Interviewer: The target is a DUF3293 domain-containing protein from Haloferula.

Target sequence: MSAELPAAYLDTVFILQDPPDPLPLAFAIVTAFNPMDEAQSPDENWAADLRLQGRLAAVGWERFRATGCSPDQSHTEPGWAIVCPLDAAVDLARHFNQRAIWWIEHDQLHLIGCENPNPQPVARFSDRVLPS

Starting minibinder: QERKREERKEFFRLLEDLFEENFGSDPEMQEFFDNLKEVFYSAEGQYNSGISVEDFYEIFLDMASEDDPPEMVEALEKVYDEFLERRRRRRRQ

The two are predicted to dock like this:
Amino acid sequence: MSAELPAAYLDTVFILQDPPDPLPLAFAIVTAFNPMDEAQSPDENWAADLRLQGRLAAVGWERFRATGCSPDQSHTEPGWAIVCPLDAAVDLARHFNQRAIWWIEHDQLHLIGCENPNPQPVARFSDRVLPS
Amino acid sequence: QERKREERKEFFRLLEDLFEENFGSDPEMQEFFDNLKEVFYSAEGQYNSGISVEDFYEIFLDMASEDDPPEMVEALEKVYDEFLERRRRRRRQ
């Protein structure tokens, strides 16, 4: 009776802002927007994002802005690419009531549900990055 | 939004002054303050930010909660109380 992740998660594409070159070999993408896929006001979402940002600064993890989008970009959720252990990223996402994270390892994009974390291969990450 | 932006700047200026005067030679407190600066300026760069001083205070407290000396939390509380007092005086005029 685990919560099933929306199929739309498998189609997600990404916009990166000022990413390092080369990209880190392993990292997570986590958002604080719209916990449990419930729409929040812009002010609520940006406050949550700032809380996430503050936690990342406090622990000192390398990070850069990464926004997950539907393929037509009609739905976007700003988030962060974070260089940290996979289990730490899951714990962080659970704190922000997120259903899933993205995990990238050697350009392989995985979807990980936070309730029962089991990386699901999706695509090559580089194939899912939109031009900025 | 303009009033919130001006209040955020006032709050952060008070915090900056307190840290400079009381902790300017303390590397741990300076590192903490650098993290606060990163968060503050990130929010100031966001388009249409509606982030309140109250939001910043809660975020800054959360950033200080686990491994930090109690002086960090005490400093945040003192600055927030000073900000609230100044805002209260202005509203009474």

Every structure and outcome here is a computed prediction, with nothing measured in a lab.

The first round is V39M, in the binder's second helix, where Val39 rests against the target's Leu50. What happens?

Designer: The calculation strongly disfavors it, and no reliable complex emerges. Methionine is also hydrophobic, but it may be too long for the space valine occupies.

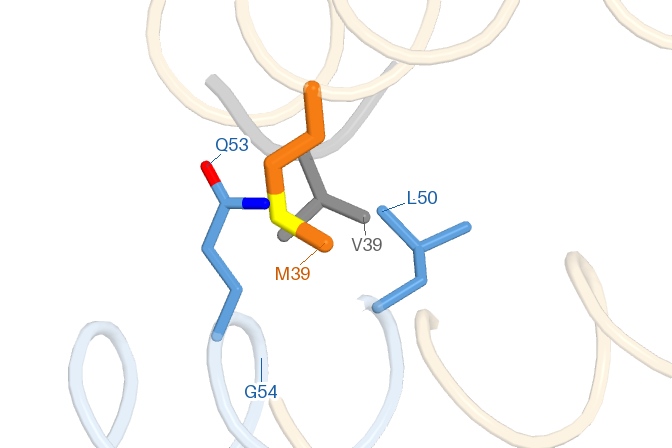
V39M beside target Leu50, Gln53 and Gly54, with the old side chain gray, the new one orange and target residues blue. Only one of the repeated predictions is pictured each time, with dashes for its possible hydrogen bonds; a bond that most other predictions lack is treated as absent in the text.

Interviewer: What about D62Y, in the third helix? Asp62 forms a salt bridge with the target's Arg55.

Designer: It is heavily disfavored, leaving the binder's placement uncertain. Tyrosine removes the negative charge that pairs with arginine and adds a bulky ring, and either could be responsible.

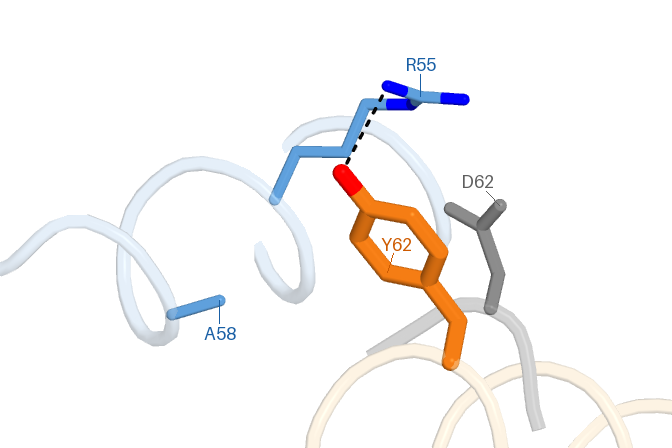
D62Y with target Arg55 and Ala58.

Interviewer: E38H changes the second helix's Glu38, which makes a salt bridge with target Arg63.

Designer: That is disfavored by a wide margin. Histidine only grazes target Gln53, and the bridge is gone. Being shorter and mostly uncharged, it probably cannot stand in for glutamate.

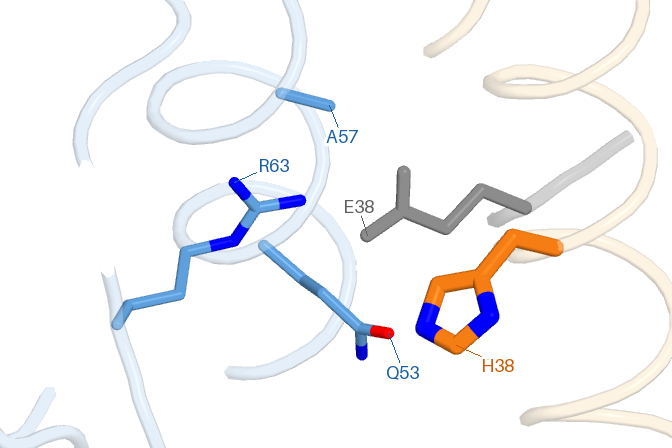
E38H with target Gln53, Ala57 and Arg63.

Interviewer: E31K/S49V alters the second helix and the loop after it. Neither Glu31 nor Ser49 has a steady contact with the target.

Designer: The calculation favors the pair, which gives us a new working design. Lys31 makes no lasting contact, while Val49 brushes target Asp43 and Trp46. A hydrophobic group near tryptophan may help, but the gain cannot be assigned to either substitution alone.

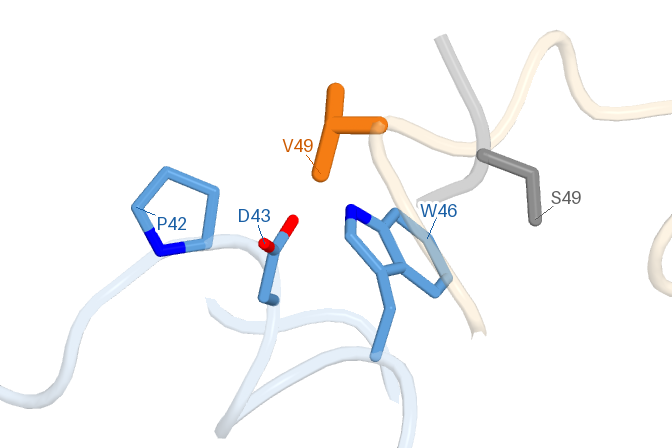
S49V with target Pro42, Asp43 and Trp46.

Interviewer: How does N35S fare? Asn35, in the second helix, lies against target Ala57.

Designer: It is disfavored. Serine keeps that contact and hydrogen-bonds to the same alanine's backbone, so the contacts do not explain the decline.

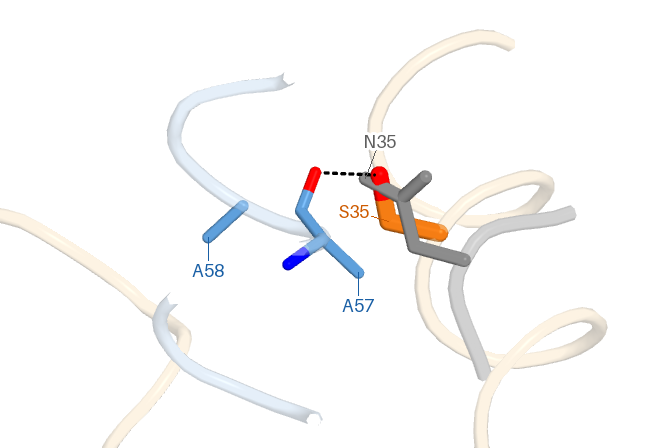
N35S with target Ala57 and Ala58.

Interviewer: V39T swaps the valine on target Leu50 for a residue of similar shape.

Designer: This is strongly disfavored. Threonine still meets Leu50, and binder Tyr47 gains contacts with target Asp49 and Leu50, including a hydrogen bond to the aspartate. The likely cost is a polar hydroxyl against a hydrophobic surface.

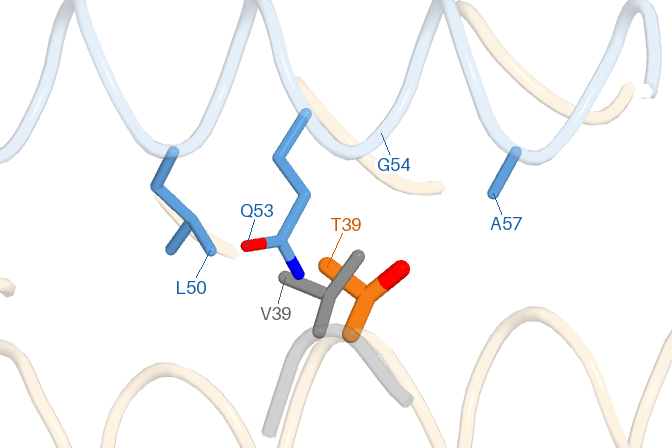
V39T with target Leu50, Gln53, Gly54 and Ala57.

Interviewer: And I59W? Ile59, in the third helix, sits against target Leu50 and Arg51.

Designer: The calculation sharply disfavors it and finds no dependable binding arrangement. Tryptophan's broad ring may not fit where isoleucine does.

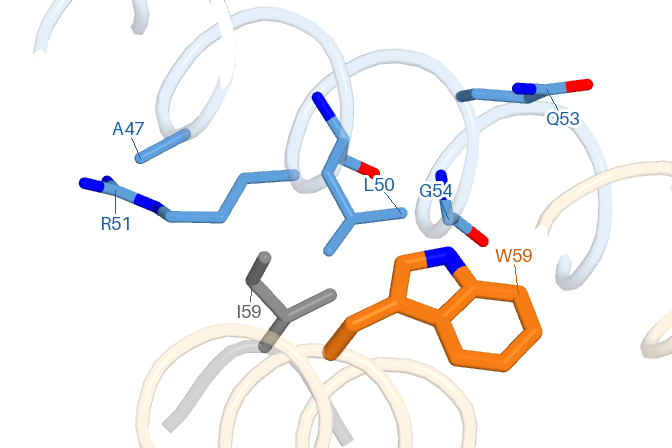
I59W with target Ala47, Leu50, Arg51, Gln53 and Gly54.

Interviewer: A43F enlarges Ala43, another second-helix residue touching target Leu50.

Designer: It comes out disfavored. Phenylalanine keeps that contact and binder Val39 reaches target Gln53, but binder Asp62 loses its salt bridge to target Arg55. The extra bulk may shift the binder enough to separate the charges.

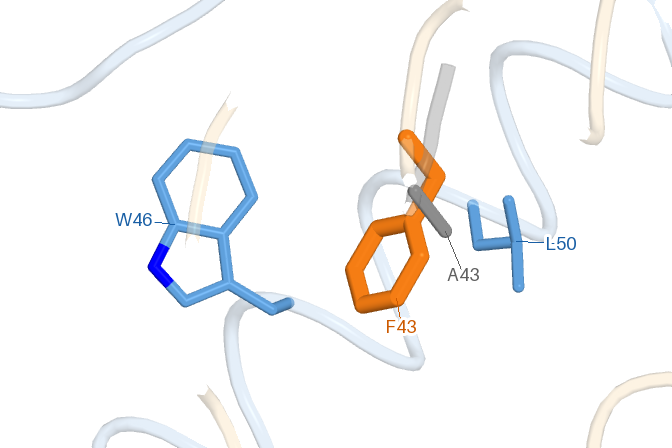
A43F with target Trp46 and Leu50.

Interviewer: The next round is N35H/E58L. Asn35 touches target Ala57, while the third helix's Glu58 has no steady partner on the target.

Designer: Together they are heavily disfavored. His35 still lies against Ala57, and Leu58 makes no lasting contact. That offers no clear explanation, and neither substitution can be singled out.

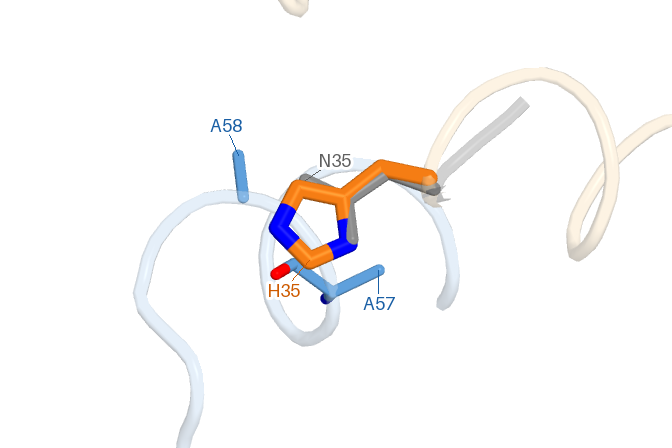
N35H with target Ala57 and Ala58.

Interviewer: V49Y replaces the loop valine that lightly touches target Asp43 and Trp46.

Designer: The calculation is about neutral, so the working design keeps valine. Tyr49 has no steady target contact, though binder Tyr47 gains a hydrogen bond to target Asp49 and touches target Leu50. These may compensate, or valine's light contact may matter little.

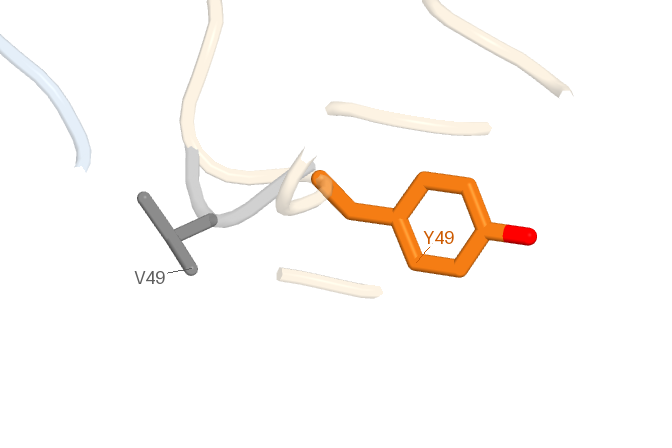
V49Y, with the old binder laid onto the new pose and no target residue near enough to draw.

Interviewer: What of E58N/I59F? Glu58 lacks a steady target contact, and Ile59 leans on target Leu50 and Arg51.

Designer: The pair is strongly disfavored, with no trustworthy placement of the binder. A poorly fitting ring at position 59 would agree with the tryptophan result, but E58N may contribute.

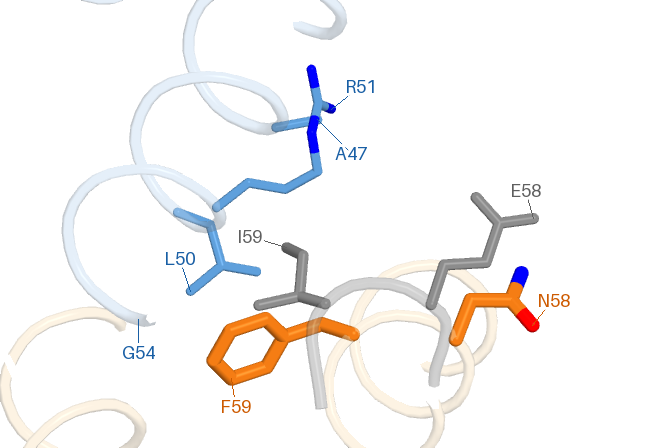
E58N/I59F with target Ala47, Leu50, Arg51 and Gly54.

Interviewer: V39A shrinks the valine facing target Leu50.

Designer: It is disfavored by a large margin, and the modelled complex becomes unreliable. Alanine probably leaves a gap. With methionine and threonine also faring badly, this position seems to need both valine's size and its nonpolar character.

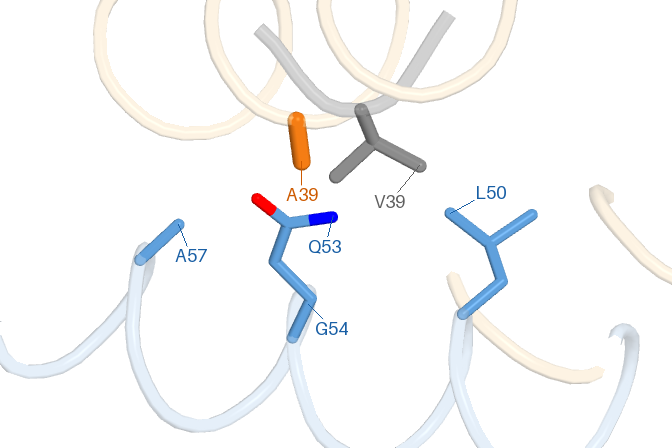
V39A with target Leu50, Gln53, Gly54 and Ala57.

Interviewer: I59L exchanges the isoleucine on target Leu50 and Arg51 for its isomer.

Designer: The calculation strongly disfavors this too, giving no convincing pose. Leucine has the same volume but branches farther from the backbone, which suggests that shape matters here.

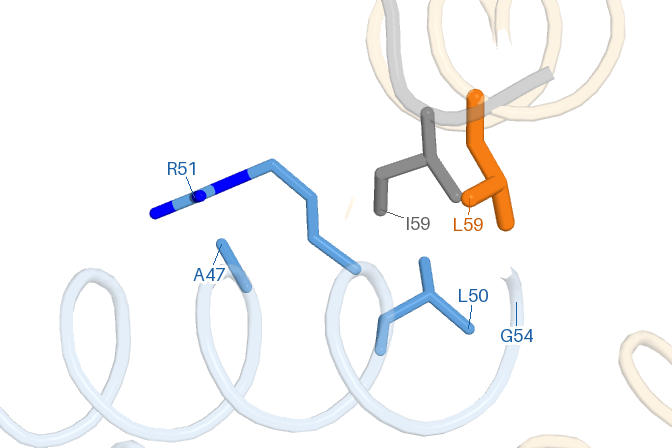
I59L with target Ala47, Leu50, Arg51 and Gly54.

Interviewer: E66L lies farther along the third helix, where Glu66 makes no consistent target contact.

Designer: It is favored and joins the working design. Leucine settles against target Arg55 and Ala58. Arginine has a hydrocarbon stretch below its charged tip, so together with alanine it plausibly offers a nonpolar surface that extends the interface.

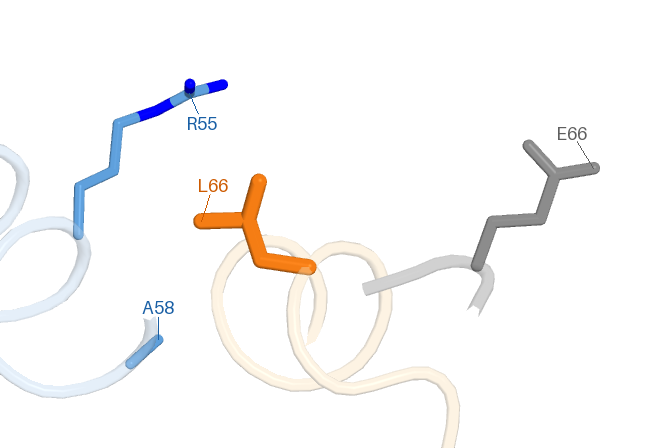
E66L with target Arg55 and Ala58, the old binder laid onto the new pose.

Interviewer: I59T puts a smaller, polar residue where isoleucine meets target Leu50 and Arg51.

Designer: The calculation shows no real preference, and isoleucine stays. Threonine keeps both contacts. Target Leu50 gains binder Phe56 as a partner but loses Ala43 and Ile51, and binder Glu38 loses a hydrogen bond that the working design makes to target Gln53. Threonine branches at its first side-chain carbon, like isoleucine, which may help it fit, though that need not be sufficient.

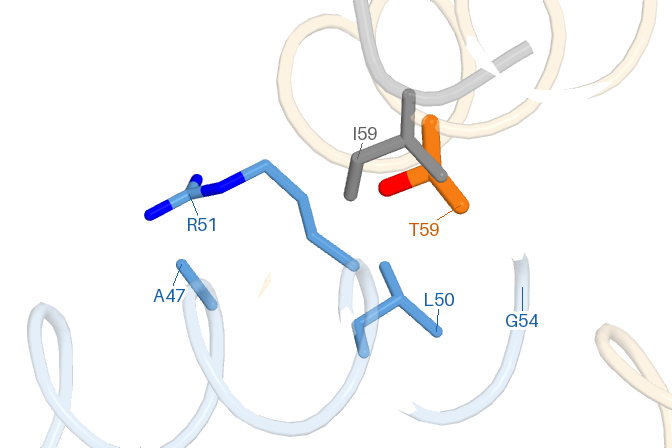
I59T with target Ala47, Leu50, Arg51 and Gly54.

Interviewer: How about L66F, at the leucine now touching target Arg55 and Ala58?

Designer: That is disfavored. Phenylalanine touches target Ala58 and Val59, leaving Arg55, and binder Glu38 loses its hydrogen bond to target Gln53. The ring may seat the binder less well than leucine does.

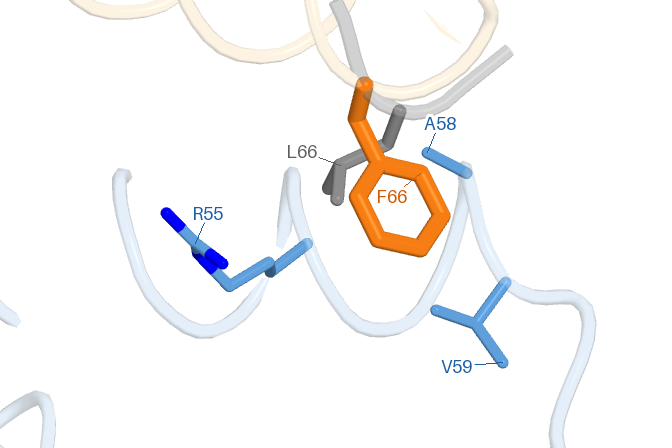
L66F with target Arg55, Ala58 and Val59.

Interviewer: Q46L is in the binder's loop, where Gln46 rests on the target's Trp46.

Designer: The calculation favors it, and it is carried forward. Leucine keeps the same partner, and its nonpolar side chain probably suits the tryptophan ring better than glutamine's amide.

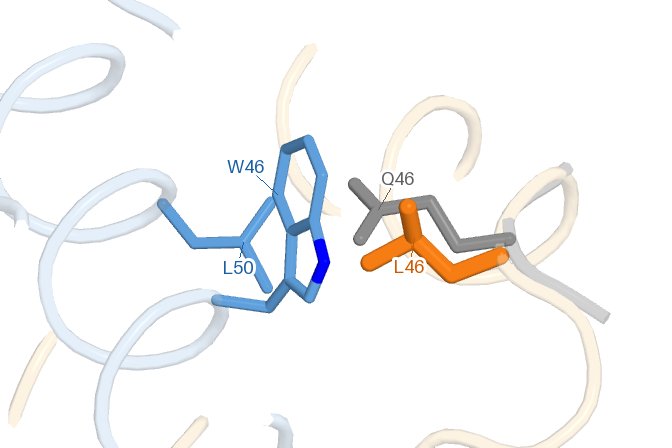
Q46L with target Trp46 and Leu50.

Interviewer: E20L/I59V changes Glu20, a first-helix residue without steady target contact, and the isoleucine against target Leu50 and Arg51.

Designer: The combination is heavily disfavored. Leu20 makes no lasting contact, and Val59 keeps both partners. Binder Phe56 gains target Leu50, but binder Glu38, Ala43 and Ile51 lose their links to target Gln53, Leu50 and Ala47, respectively. Threonine shares valine's branching and brings similar shifts without the penalty, so neither branching nor contacts explain this. E20L could be involved.

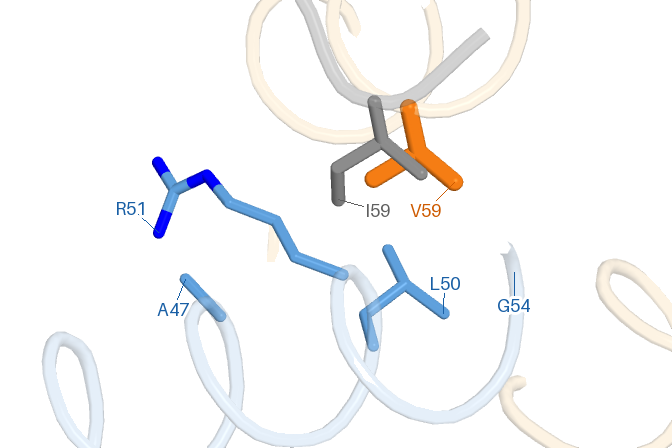
I59V with target Ala47, Leu50, Arg51 and Gly54.

Interviewer: Which design comes out best overall?

Designer: The one carrying E31K/Q46L/S49V/E66L. The calculation strongly favors it over the start and predicts its interface with confidence.

Its sequence is: QERKREERKEFFRLLEDLFEENFGSDPEMQKFFDNLKEVFYSAEGLYNVGISVEDFYEIFLDMASLDDPPEMVEALEKVYDEFLERRRRRRRQ

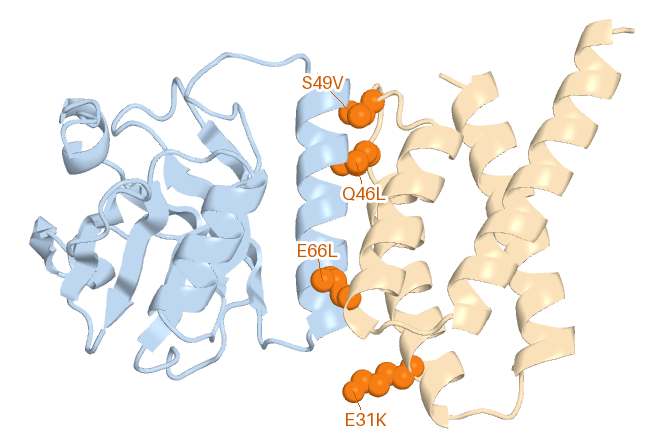
The whole final complex, with the target pale blue, the binder pale orange and side chains that differ from the start as orange spheres.

Interviewer: What does this target want from a binder?

Designer: The predictions favor a closely fitted, largely hydrophobic patch around target Leu50, made by binder Val39, Ala43, Ile51 and Ile59. Valine is preferred at 39 and alanine over phenylalanine at 43. At 59, only threonine matches isoleucine among the replacements tried.

Around that patch, they favor acidic side chains at binder positions 38 and 62, paired with target Arg63 and Arg55, and asparagine at 35 against target Ala57. The final model also has hydrogen bonds from binder Ser42 to target Gln53 and from the backbone of binder Gly50 to target Asp43, though no round tests these.

The gains traceable to single substitutions come from leucines at the edges: binder position 46 on target Trp46, and 66 on target Arg55 and Ala58. The predictions argue against giving up either salt bridge, changing the size or polarity of binder Val39, or placing aromatic rings at binder positions 43, 59 and 66.